Interviewer: How does an antibody grip a patch of helices and loops where acidic side chains lie among hydrophobic ones? That is the problem on this Hpt domain-containing protein from Pseudomonas viridiflava.

The target sequence is: EGLRLAAGKPDLAADMLAMSLASLDADREAIRAARANDDIQGLIERVHRLHGATRYCGVPQLRTACQRAETLLKQNAPHTEDALDDLDKAITRLEAEARVTA

The starting antibody Fv is: VH: QVQLVQSGAELKKPGASVKLSCKASGYTFTNYPMSWVKQATGQGLEWIGEINPDDGETYYNEKFKGRATLTADKSTSTAYMELRSLRSEDSAVYFCARKGVYGTLTIWGTGTTVTVSS VL: DIQMTQSPSSLSASVGDRVTITCKASDHIDNVLAWYQQKPGQAPRLLISGAKRLKTGVPSRFSGSGTGKDYTLTISSLQPEDFATYYCQQYYTYTDTFGGGTKVEIK

In silico complex, binder last:
């Protein structure tokens, strides 16, 4: 979605993708650190930030994973761990796809 | 540095009440539910109940409902478990345990021994 | 409440043995199951969450499996420090429940 929003301007799309990748890596590491520290508030805040960022990018799988993780975290719900694992995988998949197209 | 420090051993007579404390440090007390778990000598773990310190919401094992009361004091970051009408089968070690982000019990206190004898 | 039936209640094993412990829920718990280890005089230690997820710092000889109502903890090659009591716990409902425990003793 983010790449489509920049359609017709290859240099701008490459810049948006590069910025997105740097942000994704930082968010993934912050999420992993919050998980390791059992830091529920930090985890909610980081997932929420990432979820908001997905509205600027054509990344429906990542957006869906963020939505699910945020919802379950706030409810202290069953399957929160599954949702966070799926989120990590979604970030990793997006990074791998972006490297191939770059 | 996350710690749960529990009150000292208690010796009680049948019919009495006991109130155990669990003081939390190293984290934001109101962000995590606190569970209480009983373990009688040579026996397994038995979940008593859980309190959310933020709003005071509680859930109880039906076996203990009506006899156990869980409370929390935000100002001292301390959870309490009161057990009334004590019987000999209430003799046990009682643990407090913090519920982690995934819903499992990740941080445990060292336990308080309660002995009920006539 | 969902009851957890754990078996066996005790077993004797030697260092190097493969050990399996089972836990059966009275209703479906959708893999929302934890395994704990407890040594004498200590509080329990979380080993596995979500039926299969090994926690950080837990040796890889521990593994969990299962689905629906039937769950298994496996220790692939028992070590001296693994002689302890093991508990399953469902946390699918608001009223958590533990299995009765399995004491693993040295033969």
């Amino acid at each position: 979605e983010g790449l489509r929003l920049a359609a017709g301007k290859p240099d701008l799309a490459a810049d948006m993708l590069a910025m997105s990748l740097a942000s994704l890596d930082a968010d993934r590491e912050a999420i992993r650190a919050a998980r390791a520290n059992d830091d529920i508030q930090g985890l909610i805040e980081r997932v929420h930030r990432l979820h908001g960022a997905t509205r600027y990018c054509g990344v429906p799988q990542l957006r869906t994973a963020c939505q699910r993780a945020e919802t379950l975290l706030k409810q202290n719900a069953p399957h929160t761990e599954d949702a966070l694992d799926d989120l990590d995988k979604a970030i990793t998949r997006l990074e791998a796809e972006a490297r191939v197209t770059a | 540095q996350v710690q749960l420090v529990q009150s000292g051993a208690e010796l009680k007579k049948p019919g009495a009440s006991v109130k155990l404390s669990c003081k939390a440090s190293g984290y934001t007390f109101t962000n995590y539910p606190m569970s209480w778990v009983k373990q009688a000598t040579g026996q397994g773990l038995e979940w008593i109940g859980e309190i959310n310190p933020d709003d005071g919401e509680t859930y109880y094992n039906e076996k203990f409902k009506g006899r156990a009361t869980l409370t929390a004091d935000k100002s001292t970051s301390t959870a309490y478990m009161e057990l009334r009408s004590l019987r000999s089968e209430d003799s046990a070690v009682y643990f407090c345990a913090r519920k982690g982000v995934y819903g499992t019990l990740t941080i445990w206190g060292t336990g308080t021994t309660v002995t009920v004898s006539s | 409440d969902i009851q957890m039936t754990q078996s066996p209640s005790s077993l004797s094993a030697s260092v190097g043995d493969r050990v399996t412990i089972t836990c059966k829920a009275s209703d479906h718990i959708d893999n929302v199951l934890a395994w704990y280890q407890q040594k004498p005089g200590q509080a329990p230690r979380l080993l596995i969450s979500g039926a299969k997820r090994l926690k950080t710092g837990v040796p890889s000889r521990f593994s969990g499996s299962g689905t629906g109502k039937d769950y298994t903890l496996t220790i692939s090659s028992l070590q001296p420090e693994d002689f302890a009591t093991y508990y399953c716990q469902q946390y699918y409902t608001y009223t958590d429940t533990f299995g009765g425990g399995t004491k693993v003793e040295i033969k």

Designer: Burying a carboxylate is costly unless it gets a charged or hydrogen-bonding partner, while the hydrophobic groups nearby need a close fit. All structures and outcomes here are computed, with no experimental confirmation. Numbering runs sequentially along each chain.

At the start, heavy Y32, R98, V101 and T106 gather around target D38, with Y32 and V101 also covering target I40. Heavy Y102 reaches target R35 and the helix bearing E81. Light D30 and V32 meet target H79, while light S49, R53 and K55 face the target's acidic E81, D82 and D85.

Interviewer: What's the predicted effect of heavy V101→I with heavy Y102→R?

Designer: Negative, strongly. Heavy V101 hydrogen-bonds to target D38 through its backbone and rests against D38 and I40. Heavy Y102 hydrogen-bonds to target R35 and lies along T80, E81 and L84. The variant has no reliable docked position, and neither swap can be blamed alone.

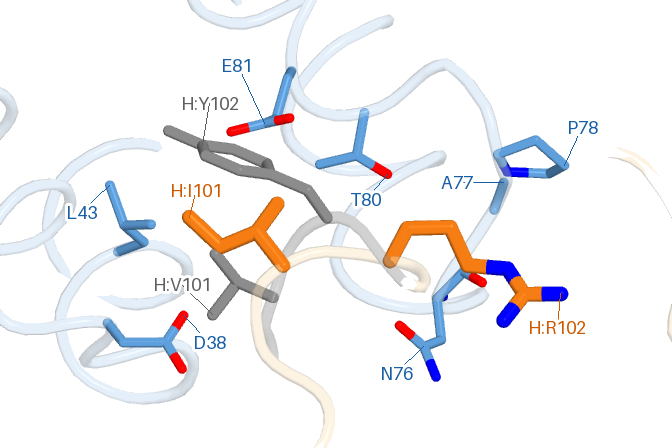
Heavy V101→I and Y102→R near target D38, L43, T80 and E81, with old side chains gray, new ones orange and target residues blue. Each close-up shows one of several predicted models, with close polar atoms joined by dashes; only those that persist from model to model count as bonds in the text.

Interviewer: Does light R53→Y impair binding?

Designer: Yes, predicted binding is severely impaired. In CDR-L2, the arginine forms salt bridges with target D82 and D85. With tyrosine, the complex no longer settles into a credible arrangement, probably because a neutral ring cannot balance those acids.

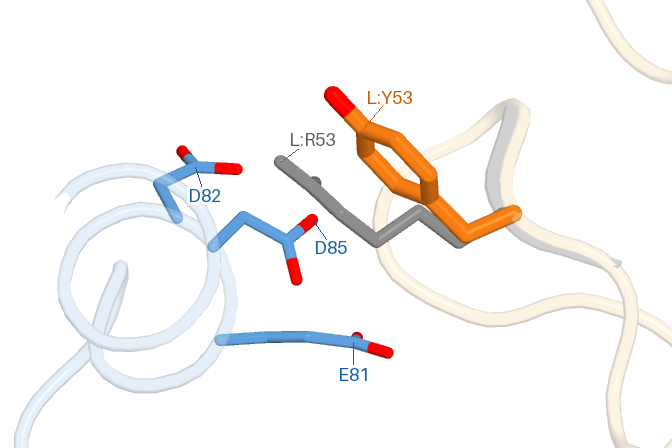
Light R53→Y, overlaid on the earlier design's pose, beside target E81, D82 and D85.

Interviewer: Will light V32→I let the binder engage the target more strongly?

Designer: No, about as strongly, by prediction. Both side chains sit against target P78 and H79, so the extra carbon in CDR-L1 finds no new partner. The starting design remains the running best.

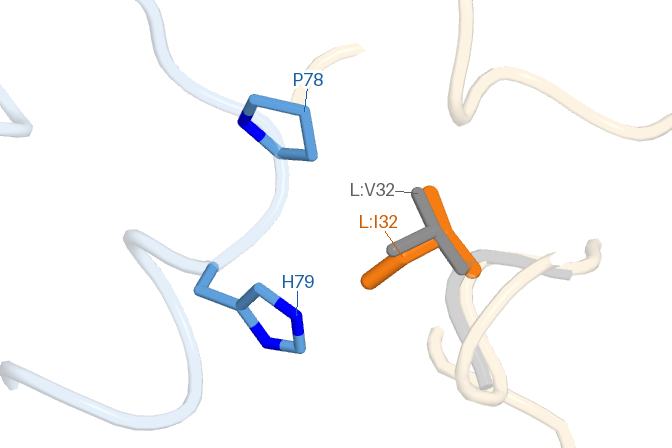
Light V32→I beside target P78 and H79.

Interviewer: Does heavy E57→N improve complementarity with the target?

Designer: Yes, predicted binding improves, and this variant becomes the running best. Neither residue at this CDR-H2 position touches the target consistently, so contacts don't explain it. Shedding a negative charge might help against an acidic site, but that is conjecture.

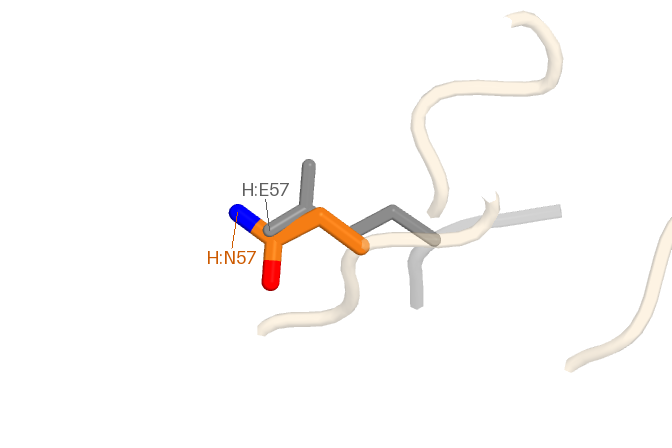
Heavy E57→N, with no target residue close enough to be drawn.

Interviewer: Does heavy K99→H with light S49→K do anything to binding at all?

Designer: Yes, it is predicted to weaken it greatly. Heavy K99 only grazes target N76, while light S49, a framework residue, hydrogen-bonds to target E81. The variant cannot be placed with confidence. Lysine may be too long for the serine's space, though the histidine could also be responsible.

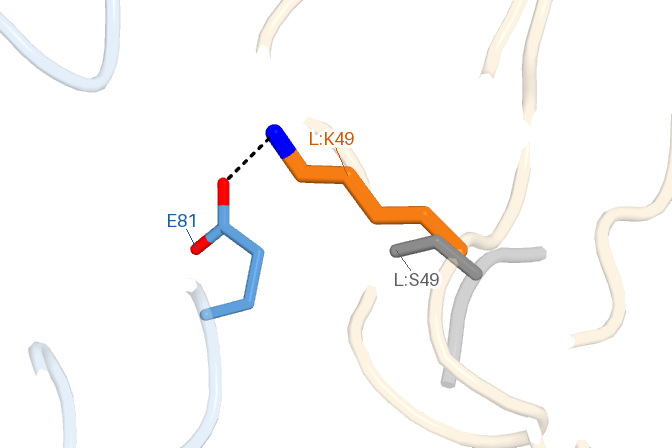
Light S49→K beside target E81.

Interviewer: Does heavy N31→L improve binding, or is it a liability?

Designer: It's a predicted liability. The asparagine in CDR-H1 skims target I40 and Q41, and leucine presses against both. Meanwhile heavy T106 loses its hydrogen bond to target D38. The added packing may shift neighboring loops, so more contact need not mean a better fit.

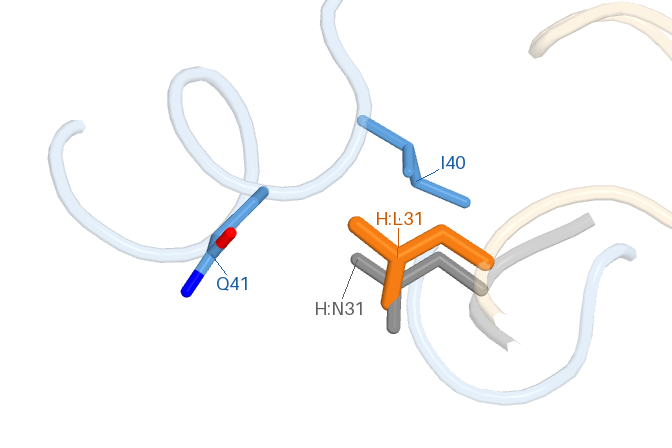
Heavy N31→L beside target I40 and Q41.

Interviewer: What effect is expected from heavy Y32→Q?

Designer: A negative one. Tyrosine hydrogen-bonds to the target backbone at D38 and I40 and covers the I40 side chain. Glutamine keeps the D38 bond and some packing but loses the I40 bond. New contacts, heavy N31 with target Q41 and light Y92 with target P78, apparently don't compensate.

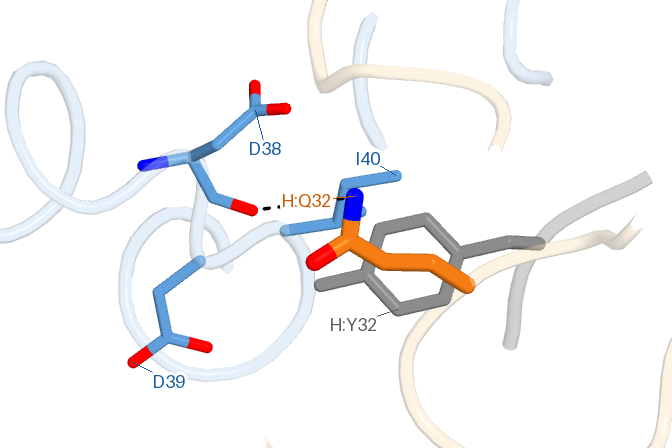
Heavy Y32→Q beside target D38, D39 and I40.

Interviewer: Does heavy G100→L with light D30→T impair binding?

Designer: Yes, drastically, according to the prediction. Heavy G100, in CDR-H3, sits at the edge of contact with target D38 and N76, and light D30 hydrogen-bonds to target H79. No trustworthy pose emerges. Crowding at the glycine or loss of the histidine's partner could each contribute.

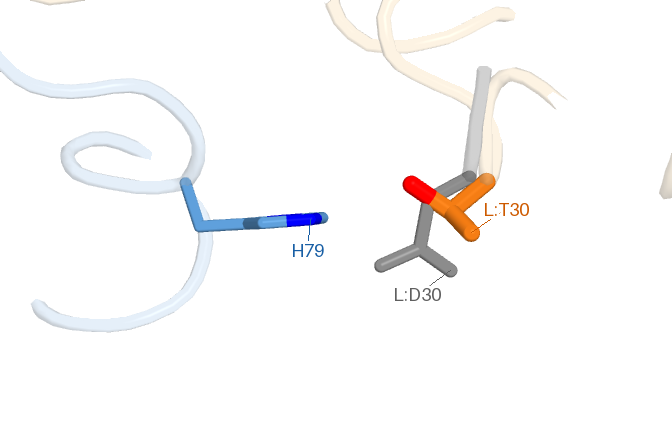
Light D30→T, overlaid on the earlier design's pose, beside target H79.

Interviewer: Will heavy Y32→A with heavy G100→F make the binder engage more strongly?

Designer: No, far less strongly in the prediction, and the binding arrangement becomes uncertain. Alanine lacks the hydroxyl that reaches the target backbone at D38 and I40, and phenylalanine adds a ring where glycine had no side chain. Their effects can't be separated.

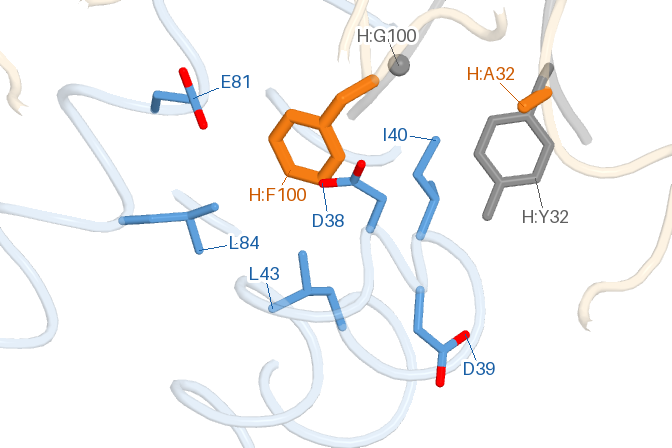
Heavy G100→F and Y32→A near target D38, D39, I40 and L43.

Interviewer: Does heavy G100→R, on its own, improve the fit?

Designer: No, predicted binding worsens sharply, again without a dependable pose. Nearby target D38 might seem to invite a positive charge, but heavy R98 already pairs with it. Together with the leucine and phenylalanine variants, this suggests little room for a large side chain.

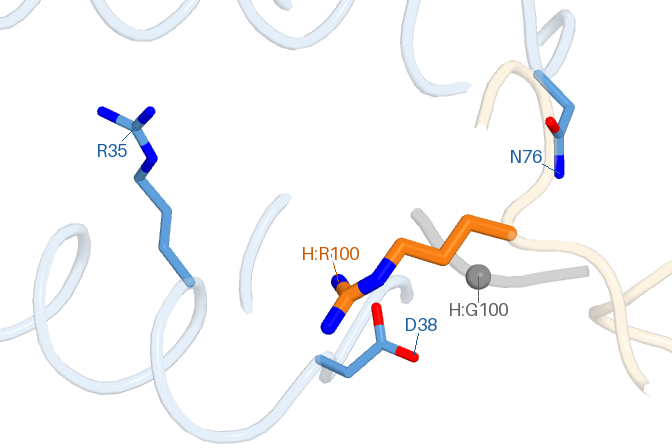
Heavy G100→R, overlaid on the earlier design's pose, near target R35, D38 and N76.

Interviewer: Does heavy G103→R do anything to binding?

Designer: Yes, it strengthens predicted binding, and joins heavy E57→N in the running best. This glycine hardly reaches target N76, whereas arginine lies along the target loop of N76, A77 and P78. It forms no salt bridge, so the gain plausibly comes from its long side chain covering unused surface.

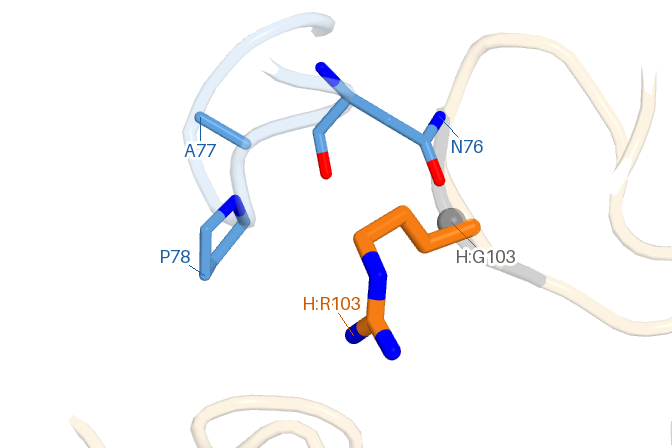
Heavy G103→R beside target N76, A77 and P78.

Interviewer: Is heavy V101→N an improvement or a liability?

Designer: A serious liability, as modelled. In the running best, valine nestles against target D38, I40 and L43. Asparagine adds a hydrogen bond to D38 but gives up L43. Heavy Y102 also loses its bond to target R35, while light R53 eases off target D82 and approaches the like-charged R35. An amide seems to fit this partly hydrophobic spot poorly, unsettling the surroundings.

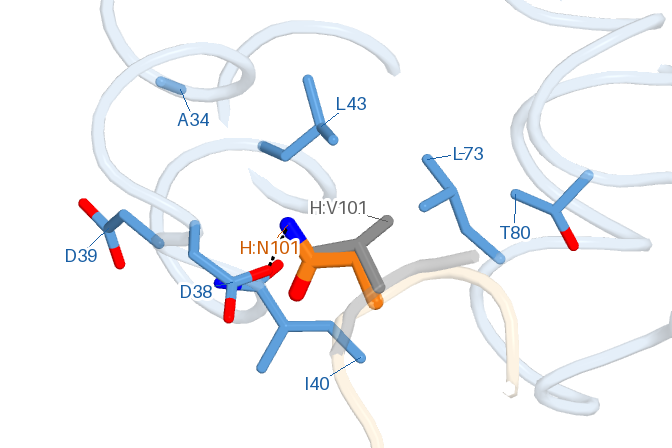
Heavy V101→N among target D38, I40, L43 and L73.

Interviewer: What's the predicted effect of heavy Y32→S with light Y91→N?

Designer: Very negative. Serine keeps the bond to the target's D38 backbone but loses hold of I40. Light Y91 brushes target P78 and E81, while asparagine makes no lasting contact. Heavy N31 gains contacts with target D39 and Q41, but heavy Y102 leaves target T80 and L84, and heavy R103 leaves target A77. Removing both rings seems to rearrange the interface, with each swap's share unknown.

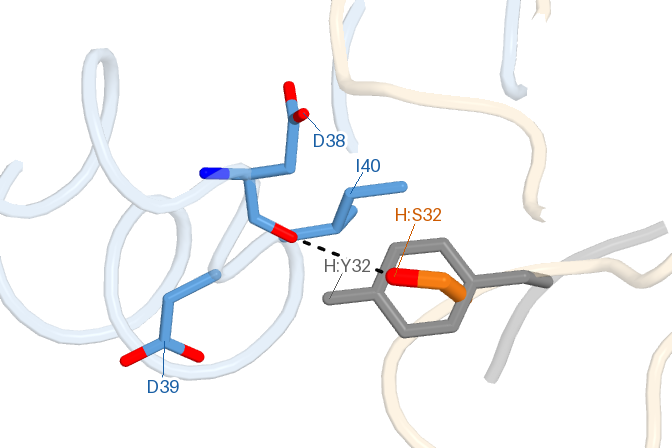
Heavy Y32→S beside target D38, D39 and I40.

Interviewer: Does light V32→L with light R53→K impair binding?

Designer: No, it improves predicted binding, and both swaps enter the running best. Leucine keeps valine's contacts with target P78 and H79. Lysine preserves the salt bridges to target D82 and D85, though not the one arginine has by now formed with E81. Heavy P33 gains contact with target N76, and heavy Y102 slips off target L84. The antibody may seat a little differently, but the contacts don't show which swap helps.

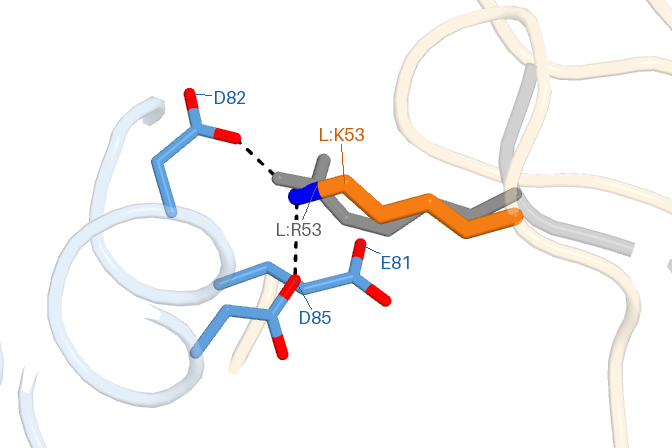
Light R53→K beside target E81, D82 and D85.

Interviewer: Will heavy Y32→R with heavy Y102→V give stronger engagement?

Designer: No, much weaker engagement is predicted. Arginine still touches target I40 but loses tyrosine's bonds to the target backbone. Valine still touches target T80 and E81 but cannot hydrogen-bond to R35. Heavy P33, V101 and R103 also lose interactions with target N76. Packing alone seems insufficient, although neither swap is isolated.

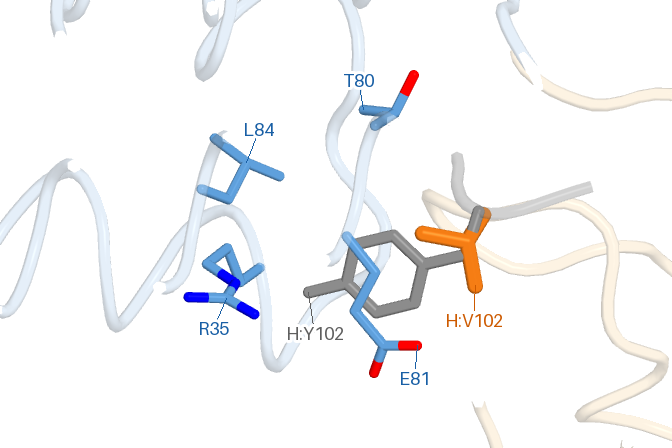
Heavy Y102→V near target R35, T80, E81 and L84.

Interviewer: Does heavy V101→T improve complementarity?

Designer: No, predicted binding is essentially unchanged, and valine stays. Threonine retains the backbone bonds to target D38 and N76 and the contact with I40. It adds a hydrogen bond to D38, while packing on D38 and L43 fades and heavy T106 loses its D38 bond. Asparagine also lost L43, so threonine's valine-like branched shape may be what sets it apart.

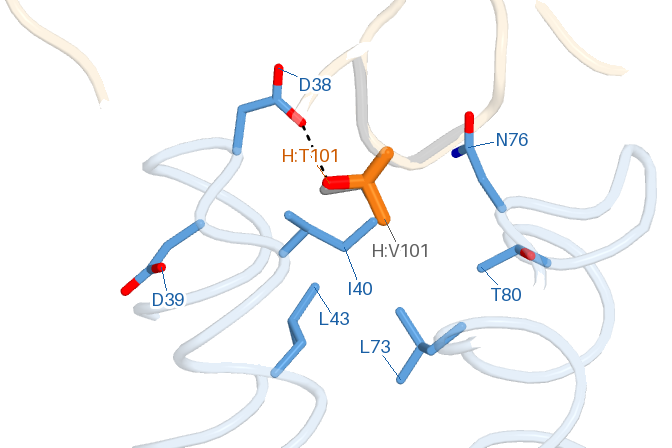
Heavy V101→T among target D38, I40, L43 and N76.

Interviewer: Does heavy Y102→N with light Y94→W make any difference?

Designer: Yes, it weakens predicted binding greatly. Asparagine hydrogen-bonds to target E81 but gives up tyrosine's reach to R35 and T80. Light Y94 has only a glancing contact with target P78, and tryptophan has no consistent one. The contacts point toward heavy 102, without clearing the tryptophan.

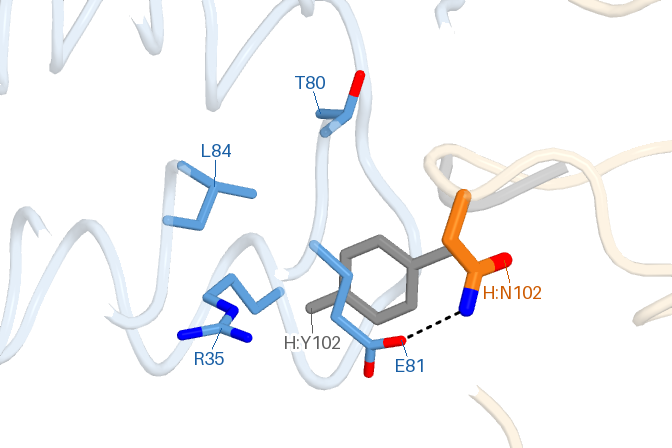
Heavy Y102→N near target R35, T80, E81 and L84.

Interviewer: Does heavy G100→T improve binding, or is it a liability?

Designer: Neither; it's predicted to be neutral, and glycine stays. Threonine moves into contact with target D38, while heavy T106 loses its bond there. So the position appears to tolerate a small side chain. Losing the T106 bond is also harmless with heavy V101→T, making it a doubtful explanation for the setback with heavy N31→L.

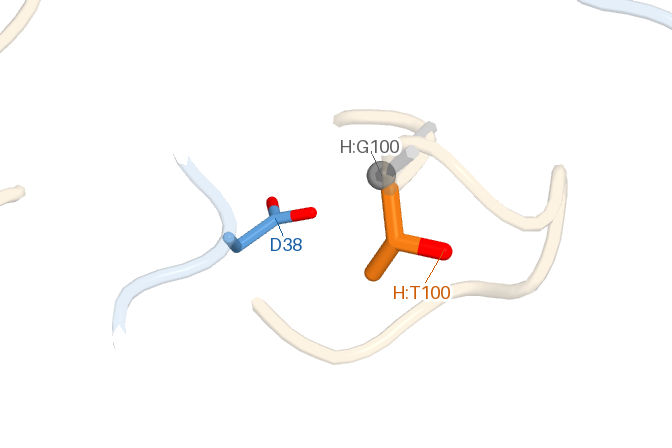
Heavy G100→T beside target D38.

Interviewer: Which design comes out best overall?

Designer: The one carrying heavy E57→N and G103→R with light V32→L and R53→K. Its predicted binding is far better than the starting design's, and its interface is modelled with confidence.

Its sequence is: VH: QVQLVQSGAELKKPGASVKLSCKASGYTFTNYPMSWVKQATGQGLEWIGEINPDDGNTYYNEKFKGRATLTADKSTSTAYMELRSLRSEDSAVYFCARKGVYRTLTIWGTGTTVTVSS VL: DIQMTQSPSSLSASVGDRVTITCKASDHIDNLLAWYQQKPGQAPRLLISGAKKLKTGVPSRFSGSGTGKDYTLTISSLQPEDFATYYCQQYYTYTDTFGGGTKVEIK

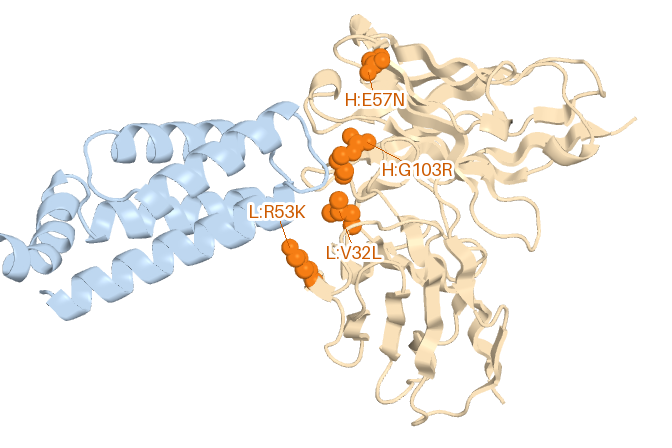
The whole final complex, with the target pale blue, the binder pale orange and side chains that differ from the start as orange spheres.

Interviewer: What does this target want from a binder?

Designer: Around target D38 and I40, the predictions favor tyrosine at heavy 32 for backbone hydrogen bonds and packing, with heavy R98 supplying the salt bridge. Heavy 101 suits a compact branched residue, valine or threonine, and heavy 100 suits glycine or threonine. Tyrosine at heavy 102 spans target R35 and the E81 helix and looks worth keeping, though it is only ever replaced alongside another swap.

Along the target loop from N76 to H79, they favor arginine at heavy 103 and an aliphatic residue at light 32, with light D30 retained beside H79. For the target's acidic E81, D82 and D85, they favor a positive charge at light 53, supported by light K55 and S49. Away from the interface, heavy 57 does better as asparagine than glutamate.

They disfavor bulk at heavy 100, asparagine at heavy 101, leucine at heavy 31, and giving up either the tyrosine at heavy 32 or the charge at light 53. Even on this acidic surface, added positive charge appears useful only where the side chain has room.